# Shaping a nanobody against a UPF0225 protein

A glutamate lay among the small and hydrophobic side chains of a β-sheet, placing a negative charge in the binding site. The sheet belonged to the target, UPF0225 protein SAMN02949497_2077 from Methylococcaceae. All structures and binding effects described here were computed, and none was measured.

Target sequence: MDIFAPCVCGSGQLYGQCCGPLLSRQFPAPTPEALMRSRYTAFQLRDADYVRDTWDPAHCPAKLDFEGDARVWSKLDILATLGGGEDDQRGVVEFKAQFELGEDTYMIHEVSRFHRLEGRWVYLDGTIAYHGKIAHQGKTLANAPCPCGSGKKYKKCCG

Starting nanobody sequence: EVQLVESGGGVVQPGGSLRLSCAASGFTLDDVLMYWYRQAAGIERELIARIANNGDILYVDSVKGRFTISRDNSENTMYLQMNSLRAEDTGLYYCAKIDTDKDDDDDWFIWGQGTLVTVSS

The predicted pose of the binder on its target:
């Protein structure tokens, strides 16, 4: 990953100044938001070790690798956070993420829980608000949620 | 003690309006993320809208433009104004807060008991 490229997590920072130091274990993630961004980047780069190492062991799937996983993560939007400060033991991140699977684009809207384990932030689990196909062959489906966030179906808003 | 009490549900015709209330006690509304969820028969609760501690608002696409979330900090009450109601909006409506003080294995949401909205002709 080019450290001078924009970070794929969408933070607006360079990879070397955003997720890169976290994925290389130079620093632990300072907040649940930073952890979520680094985990998204790890999913996009298919770094299974990082995803596993930042998951609470009691909640982590027994088998976690990218063998047979054809999803290609393409976008992350952090929508809200609660807690997760320097003195907090718990935090919440609400986000939307998109992935490509074949010629289809899918979107997940999740509220995710994080807590400190031995002083470092780890991901616990999340509650899914939405999961579904939003485009086919690069064309947004008429009944998919509009990517502009207007609350209208794509056909009725930006289509 | 933390409590959430929803009210304002009822029976309404398609195209009608309702205003739901969520009266909160035991905490201050602008210190937390506050949510409206709904549950139709036979399906899981679904997120509808959220107002963040800093006042930022999010709606899911199915209600955006029709529903308005707000809060009145002096009454410690959150509201959901529902306009242009459709049959698909029928369900139990819950307010919820995230409780970051709970143990890791507990549900981090504290829920109200729900208020029923029925949209029928």
């Amino acid at each position: 990953m080019d450290i001078f490229a924009p970070c794929v997590c969408g933070s607006g920072q360079l990879y070397g100044q955003c997720c890169g130091p976290l994925l290389s274990r130079q620093f632990p993630a300072p907040t649940p938001e930073a952890l979520m961004r680094s985990r998204y980047t790890a999913f996009q780069l298919r770094d299974a070790d990082y995803v596993r190492d930042t998951w609470d062991p009691a909640h982590c799937p027994a088998k976690l690798d990218f063998e047979g996983d054809a999803r290609v993560w393409s976008k992350l939007d952090i929508l809200a956070t609660l807690g997760g400060g320097e003195d907090d033991q718990r935090g919440v991140v609400e986000f939307k993420a998109q992935f490509e699977l074949g010629e289809d684009t899918y979107m997940i809207h999740e509220v995710s829980r994080f807590h400190r384990l031995e002083g470092r932030w780890v991901y616990l689990d999340g509650t899914i608000a939405y999961h579904g196909k939003i485009a086919h062959q690069g064309k947004t489906l008429a009944n998919a949620p509009c990517p502009c966030g207007s609350g209208k179906k794509y056909k009725k808003c930006c289509g | 003690e933390v409590q959430l009490v929803e009210s304002g549900g009822g029976v309404v015709q398609p195209g009608g309006s309702l205003r739901l209330s969520c009266a909160a006690s035991g905490f201050t509304l602008d210190d937390v993320l506050m949510y409206w969820y709904r549950q139709a028969a036979g399906i899981e609760r679904e997120l509808i809208a959220r107002i963040a501690n800093n006042g930022d608002i999010l709606y899911v696409d199915s209600v955006k433009g029709r529903f308005t979330i707000s809060r009145d900090n002096s009454e410690n009450t959150m509201y959901l104004q529902m306009n242009s109601l459709r049959a698909e909006d029928t369900g139990l409506y819950y307010c919820a807060k995230i409780d970051t003080d709970k143990d890791d294995d507990d549900d981090w949401f504290i829920w109200g008991q729900g208020t029923l909205v029925t949209v029928s002709s």

In the starting model, that glutamate, target E94, formed a salt bridge with R50 in the binder's second complementarity-determining region (CDR2). The binder's CDR1 touched target L82 and V111, while CDR3 reached across target R90, V92 and R113. In each round, a script introduced mutations into the working design, meaning the best binder so far, and the variant replaced it only if predicted to be better.

## Round 1: W108V

The W108V variant was predicted to bind the target better. The CDR3 tryptophan had rested against target R90, V92, R113 and F114. With valine the binder shifted, so that position 108 met target R113, G126, T127 and K153, and binder D99 gained a backbone hydrogen bond to target R113. The smaller side chain probably let the loop settle more favorably. W108V entered the working design.

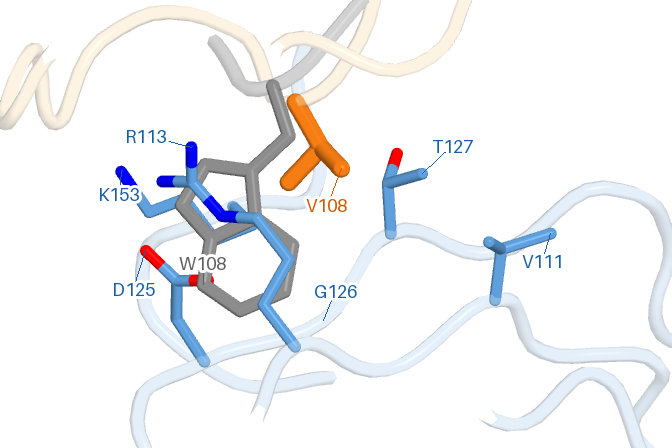
W108V near target R113, G126, T127 and K153, with the old binder laid onto the new pose, the old side chain gray, the new one orange and target residues blue. These views use one predicted model apiece and draw its polar contacts as dashes; the discussion ignores those that don't recur across predictions.

## Round 2: I98N+D103Q

The I98N+D103Q variant's predicted affinity sank far below that of the working design. In CDR3, I98 had packed against target V92, V111 and R113, whereas asparagine only grazed target L82 and V92. Position 103 brushed target R90 in both versions, and binder Y35 lost a hydrogen bond to target E94. A polar amide on a hydrophobic patch was the likelier cause, although neither mutation was tested alone.

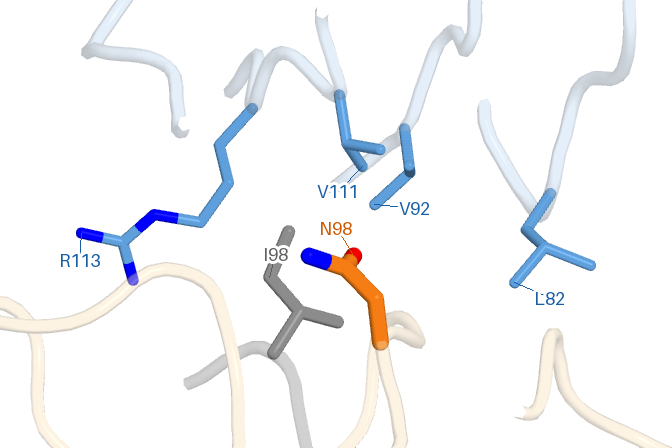
I98N beside target L82, V92, V111 and R113.

## Round 3: N53W+D101Y

In modelled binding, the N53W+D101Y variant was severely impaired. N53 in CDR2 had leaned on target L82, and D101 in CDR3 had just reached target R90. The variant could not be placed reliably on the target, so crowding by the aromatic rings remained a conjecture.

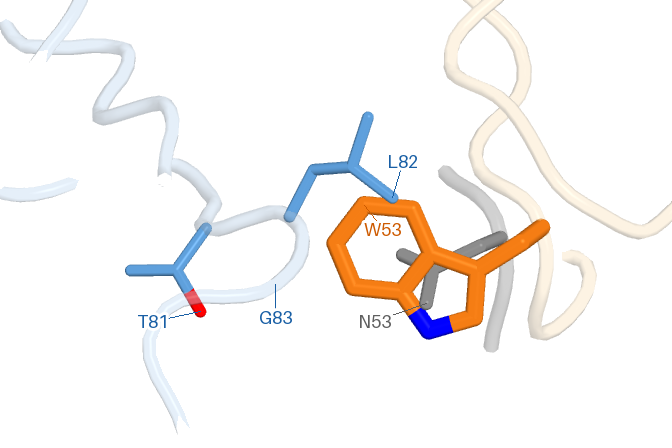
N53W beside target T81, L82 and G83.

## Round 4: D31W+I98M

For D31W+I98M, computed affinity was badly compromised. D31 in CDR1 had made only glancing contact with target L82, while binder I98 had covered target V92, V111 and R113. No dependable complex emerged to show whether the bulky tryptophan or the flexible methionine was responsible.

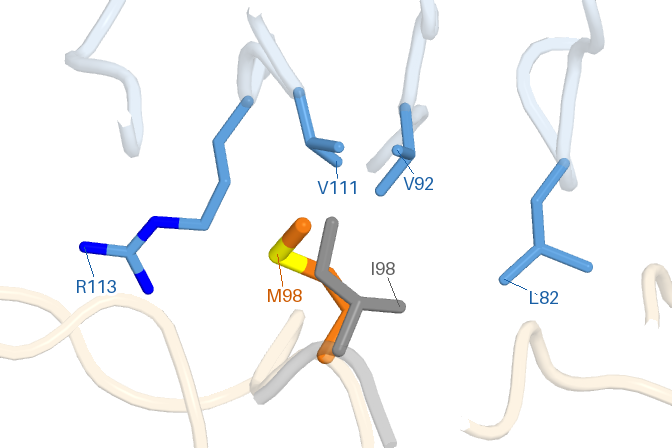
I98M among target L82, V92, V111 and R113.

## Round 5: T100I

In the T100I variant, predicted recognition of the target was about the same. The CDR3 threonine had made a backbone hydrogen bond to target R90, and isoleucine instead lay across target R90, G91 and V92. However, binder N53, D99 and V108 lost their respective contacts with target L82, R113 and G126. Gains and losses apparently cancelled, and the mutation was not kept in this round.

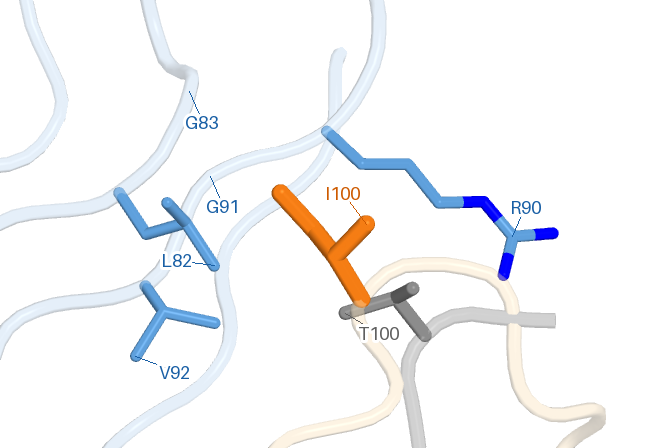
T100I beside target R90, G91 and V92.

## Round 6: D99N+T100I

The D99N+T100I variant was predicted to bind better than the working design. In CDR3, N99 preserved the backbone hydrogen bond to target R113, while I100 traded threonine's backbone bond for packing against target L82, R90, G91 and V92. Since T100I alone had been neutral, D99N made the difference in this background. Removing a charge from a very acidic loop may have helped it accommodate the isoleucine. Both mutations were carried forward.

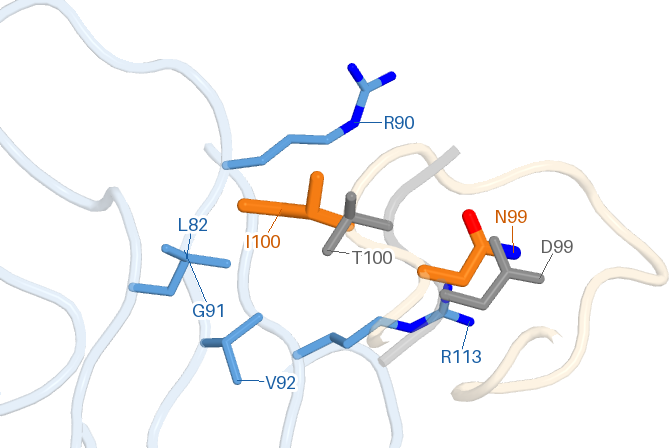
D99N+T100I with target L82, R90, V92 and R113.

## Round 7: L33T

The L33T variant's expected affinity fell far below the working design's. L33 in CDR1 had packed against target L82, and with threonine the model found no convincing binding position. This single mutation suggested that the contact between the leucines mattered, and that threonine was too short or too polar to sustain it.

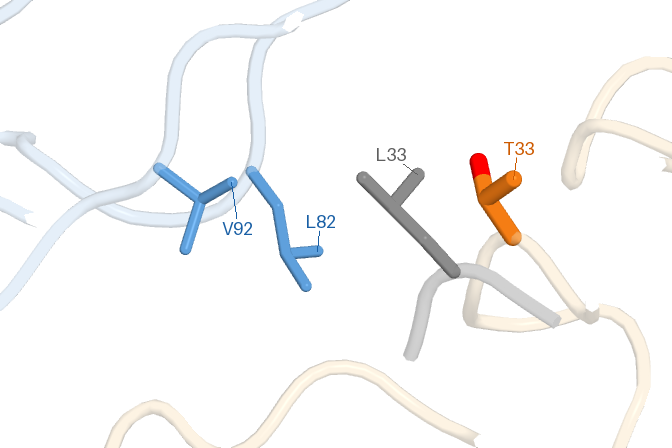
L33T near target L82 and V92.

## Round 8: N53L+F109M

Predicted binding of the N53L+F109M variant was greatly impaired. Binder position 53 still touched target L82, and methionine in CDR3 met target V111 and T127 as phenylalanine had. Binder I98 even gained contact with target V111. The contacts therefore did not explain the loss.

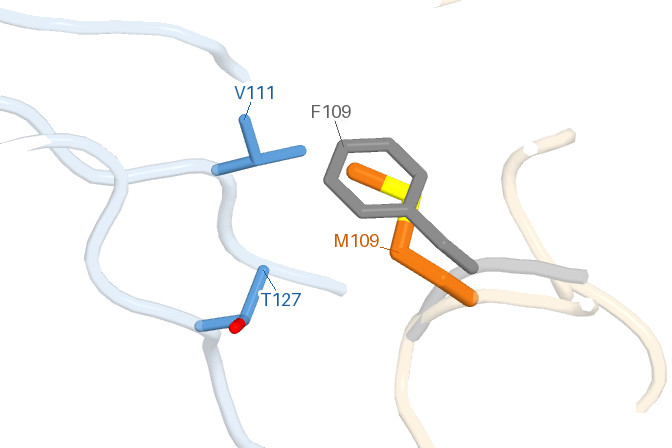
F109M against target V111 and T127.

## Round 9: Y35K+R50V

For Y35K+R50V, modelled affinity was heavily compromised. Y35 in CDR1 had hydrogen-bonded to target E94 and rested on target V111, while binder R50 had supplied the salt bridge to the same glutamate. The variant had no trustworthy pose. Lysine offered a positive charge, but apparently could not stand in for the original pair.

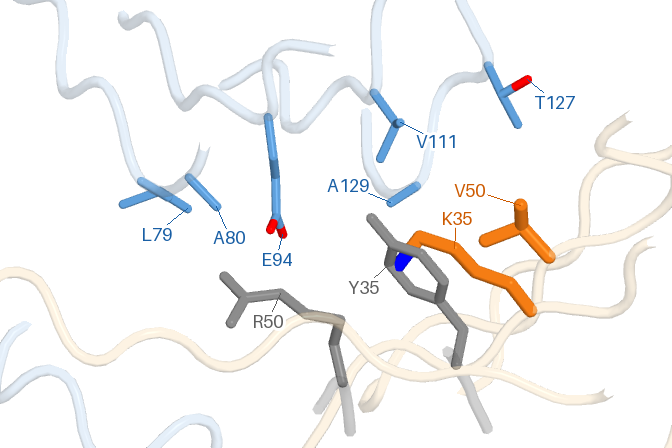
Y35K+R50V around target L79, E94 and V111.

## Round 10: Y35R+N99D

In the Y35R+N99D variant, computed recognition was much poorer. The mutations removed the tyrosine that engaged target E94 and V111 and restored a charge at binder position 99, whose backbone bond went to target R113. Either could have contributed, and the pose was too uncertain to separate them.

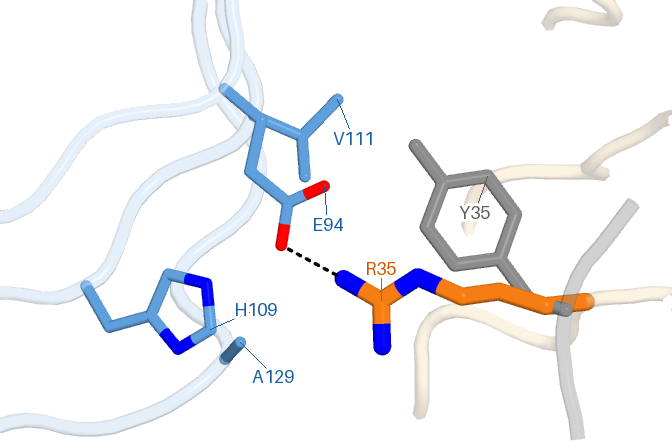
Y35R near target E94, H109 and V111.

## Round 11: Y35H+N53L

The Y35H+N53L variant was predicted to bind far worse. Binder Y35 had contacted target E94 and V111, and binder N53 target L82, but their replacements could not be located with confidence. Histidine may have been too short to reach the glutamate, although N53L had also featured in the loss in round 8.

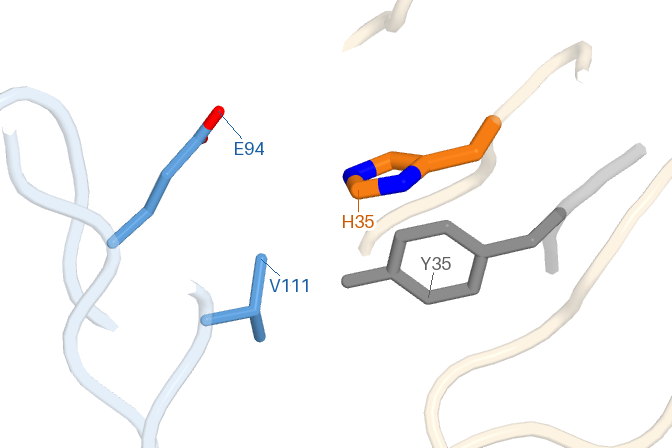
Y35H beside target E94 and V111.

## Round 12: N53Y+D101W

The N53Y+D101W variant's predicted affinity dropped below that of the working design. Y53 kept the contact with target L82 and added packing on target T81 and a hydrogen bond to its backbone. Where D101 had skimmed target R90, W101 formed a backbone hydrogen bond to it and spread over target R90, V92, R113, F114 and L124.

The binder shifted, however. Despite further gains elsewhere, its Y35 lost hold of target E94 and V111, and its N99 lost the bond to target R113. The new contacts seemed to be worth less than those they displaced.

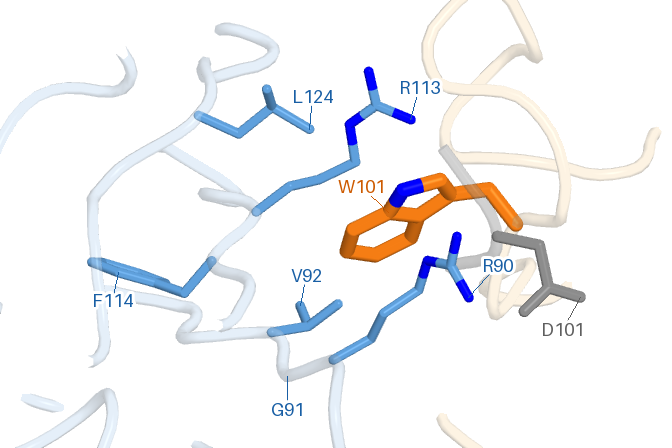
D101W among target R90, V92, R113, F114 and L124.

## Round 13: I100D+V108T

In predicted binding, the I100D+V108T variant was strongly impaired. Aspartate made a backbone hydrogen bond to target R90 but gave up isoleucine's packing on target L82, R90, G91 and V92. T108 stayed against target R113 and T127, left target G126, and hydrogen-bonded to target D125 and T127. These polar bonds probably could not repay the lost hydrophobic burial.

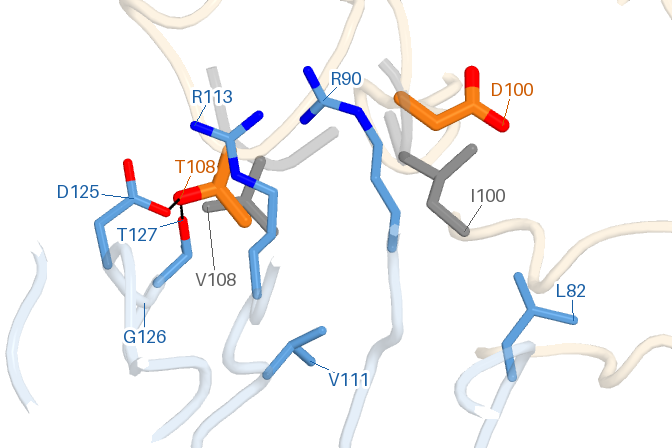
I100D+V108T with target L82, R90, R113, D125 and T127.

## Round 14: D106Y+F109D

For D106Y+F109D, expected affinity was severely compromised. In CDR3, D106 had made a backbone hydrogen bond to target R113, and F109 had covered target V111 and T127. No reliable arrangement was found for the variant. A carboxylate would plausibly suit the target valine poorly, but D106Y could have shared the blame.

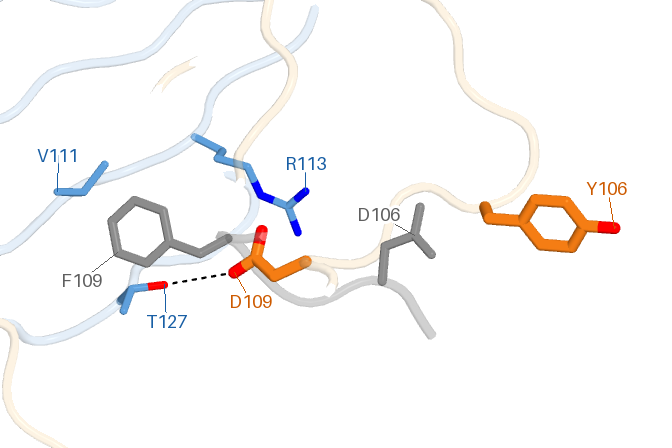
D106Y+F109D near target V111, R113 and T127.

## Round 15: V32T+I98V

In the V32T+I98V variant, predicted recognition of the target was better. Position 32 in CDR1 still only brushed target L82, and V98 kept isoleucine's contact with target V92. Binder Y35 now packed against target E94 as well as hydrogen-bonding to it. A subtly closer fit may have helped, though neither mutation could be credited alone. Both joined the working design.

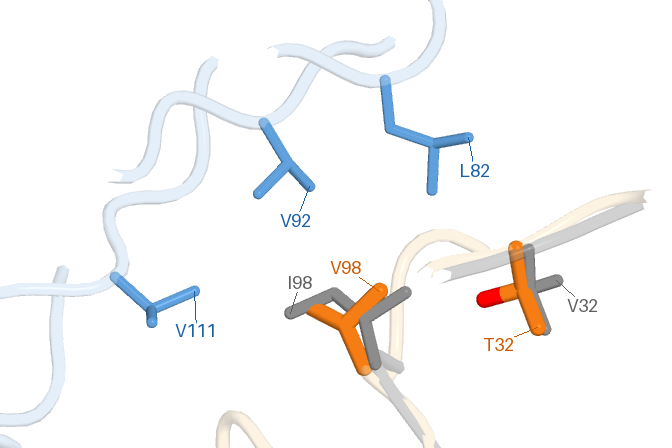
V32T+I98V beside target L82, V92 and V111.

## Round 16: R50N+D105E

The R50N+D105E variant was computed to bind much worse. Asparagine reduced the salt bridge with target E94 to a hydrogen bond, the binder moved, and its L58 picked up target L79. Position 105 in CDR3 had no lasting target contact in either form, so the lost charge pairing was the more probable cause.

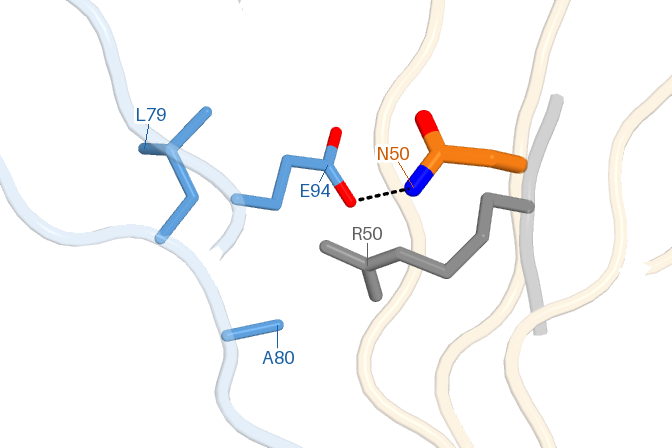
R50N near target L79, A80 and E94.

## Round 17: Y35K+D105E

The Y35K+D105E variant's modelled affinity sank far below the working design's, and its placement was uncertain. Binder D105 had made no stable contact, whereas Y35 had engaged target E94 and V111. Even with binder R50 present, a flexible lysine seemed a poor substitute for the ring and its hydroxyl.

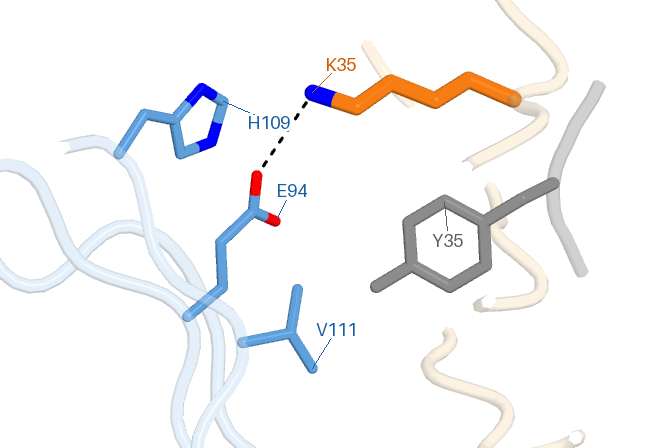
Y35K beside target E94, H109 and V111.

## Round 18: Y35R+D105G

Predicted binding of the Y35R+D105G variant was sharply impaired. R35 formed a salt bridge with target E94 but lacked tyrosine's packing on target V111. The pose changed and binder L33 parted from target L82, while position 105 still made no steady contact. The added charge pair apparently did not offset the lost packing, although glycine may also have loosened CDR3.

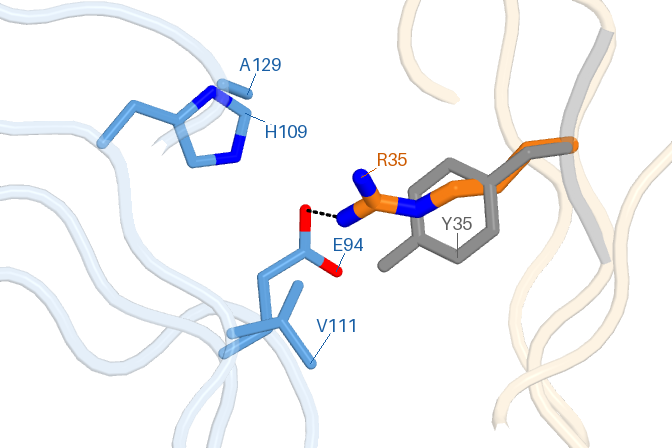
Y35R near target E94, H109, V111 and A129, with the old binder laid onto the new pose.

## The final design and what the target favored

The best design overall was the working design from round 15, carrying V32T+I98V+D99N+T100I+W108V. It was predicted to bind far better than the start, and its interface was modelled with confidence.

Final sequence: EVQLVESGGGVVQPGGSLRLSCAASGFTLDDTLMYWYRQAAGIERELIARIANNGDILYVDSVKGRFTISRDNSENTMYLQMNSLRAEDTGLYYCAKVNIDKDDDDDVFIWGQGTLVTVSS

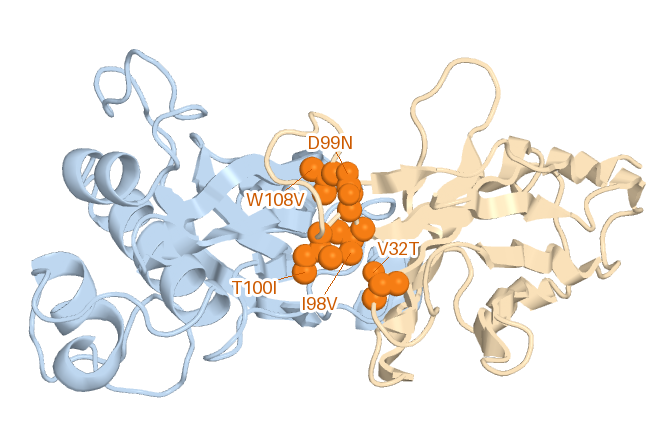
The whole final complex, with the target pale blue, the binder pale orange and the side chains that differ from the start as orange spheres.

The predictions favored a binder that met target E94 with tyrosine at position 35 and arginine at 50, and surrounded that pairing with hydrophobic contacts. These came from leucine at 33 on target L82, valine at 98 and isoleucine at 100 around target V92, and phenylalanine at 109 on target V111 and T127. Compact valine was preferred to tryptophan at binder position 108. Alongside I100, neutral asparagine was preferred at 99, with its backbone bond to target R113.

The predictions disfavored variants that replaced binder Y35, R50 or N53, or put polar side chains at 33, 98 or 109 or aspartate at 100, although most of that evidence came from paired mutations. They also argued against adding large aromatic groups or extra salt bridges at the expense of tyrosine's hold on target E94 and V111.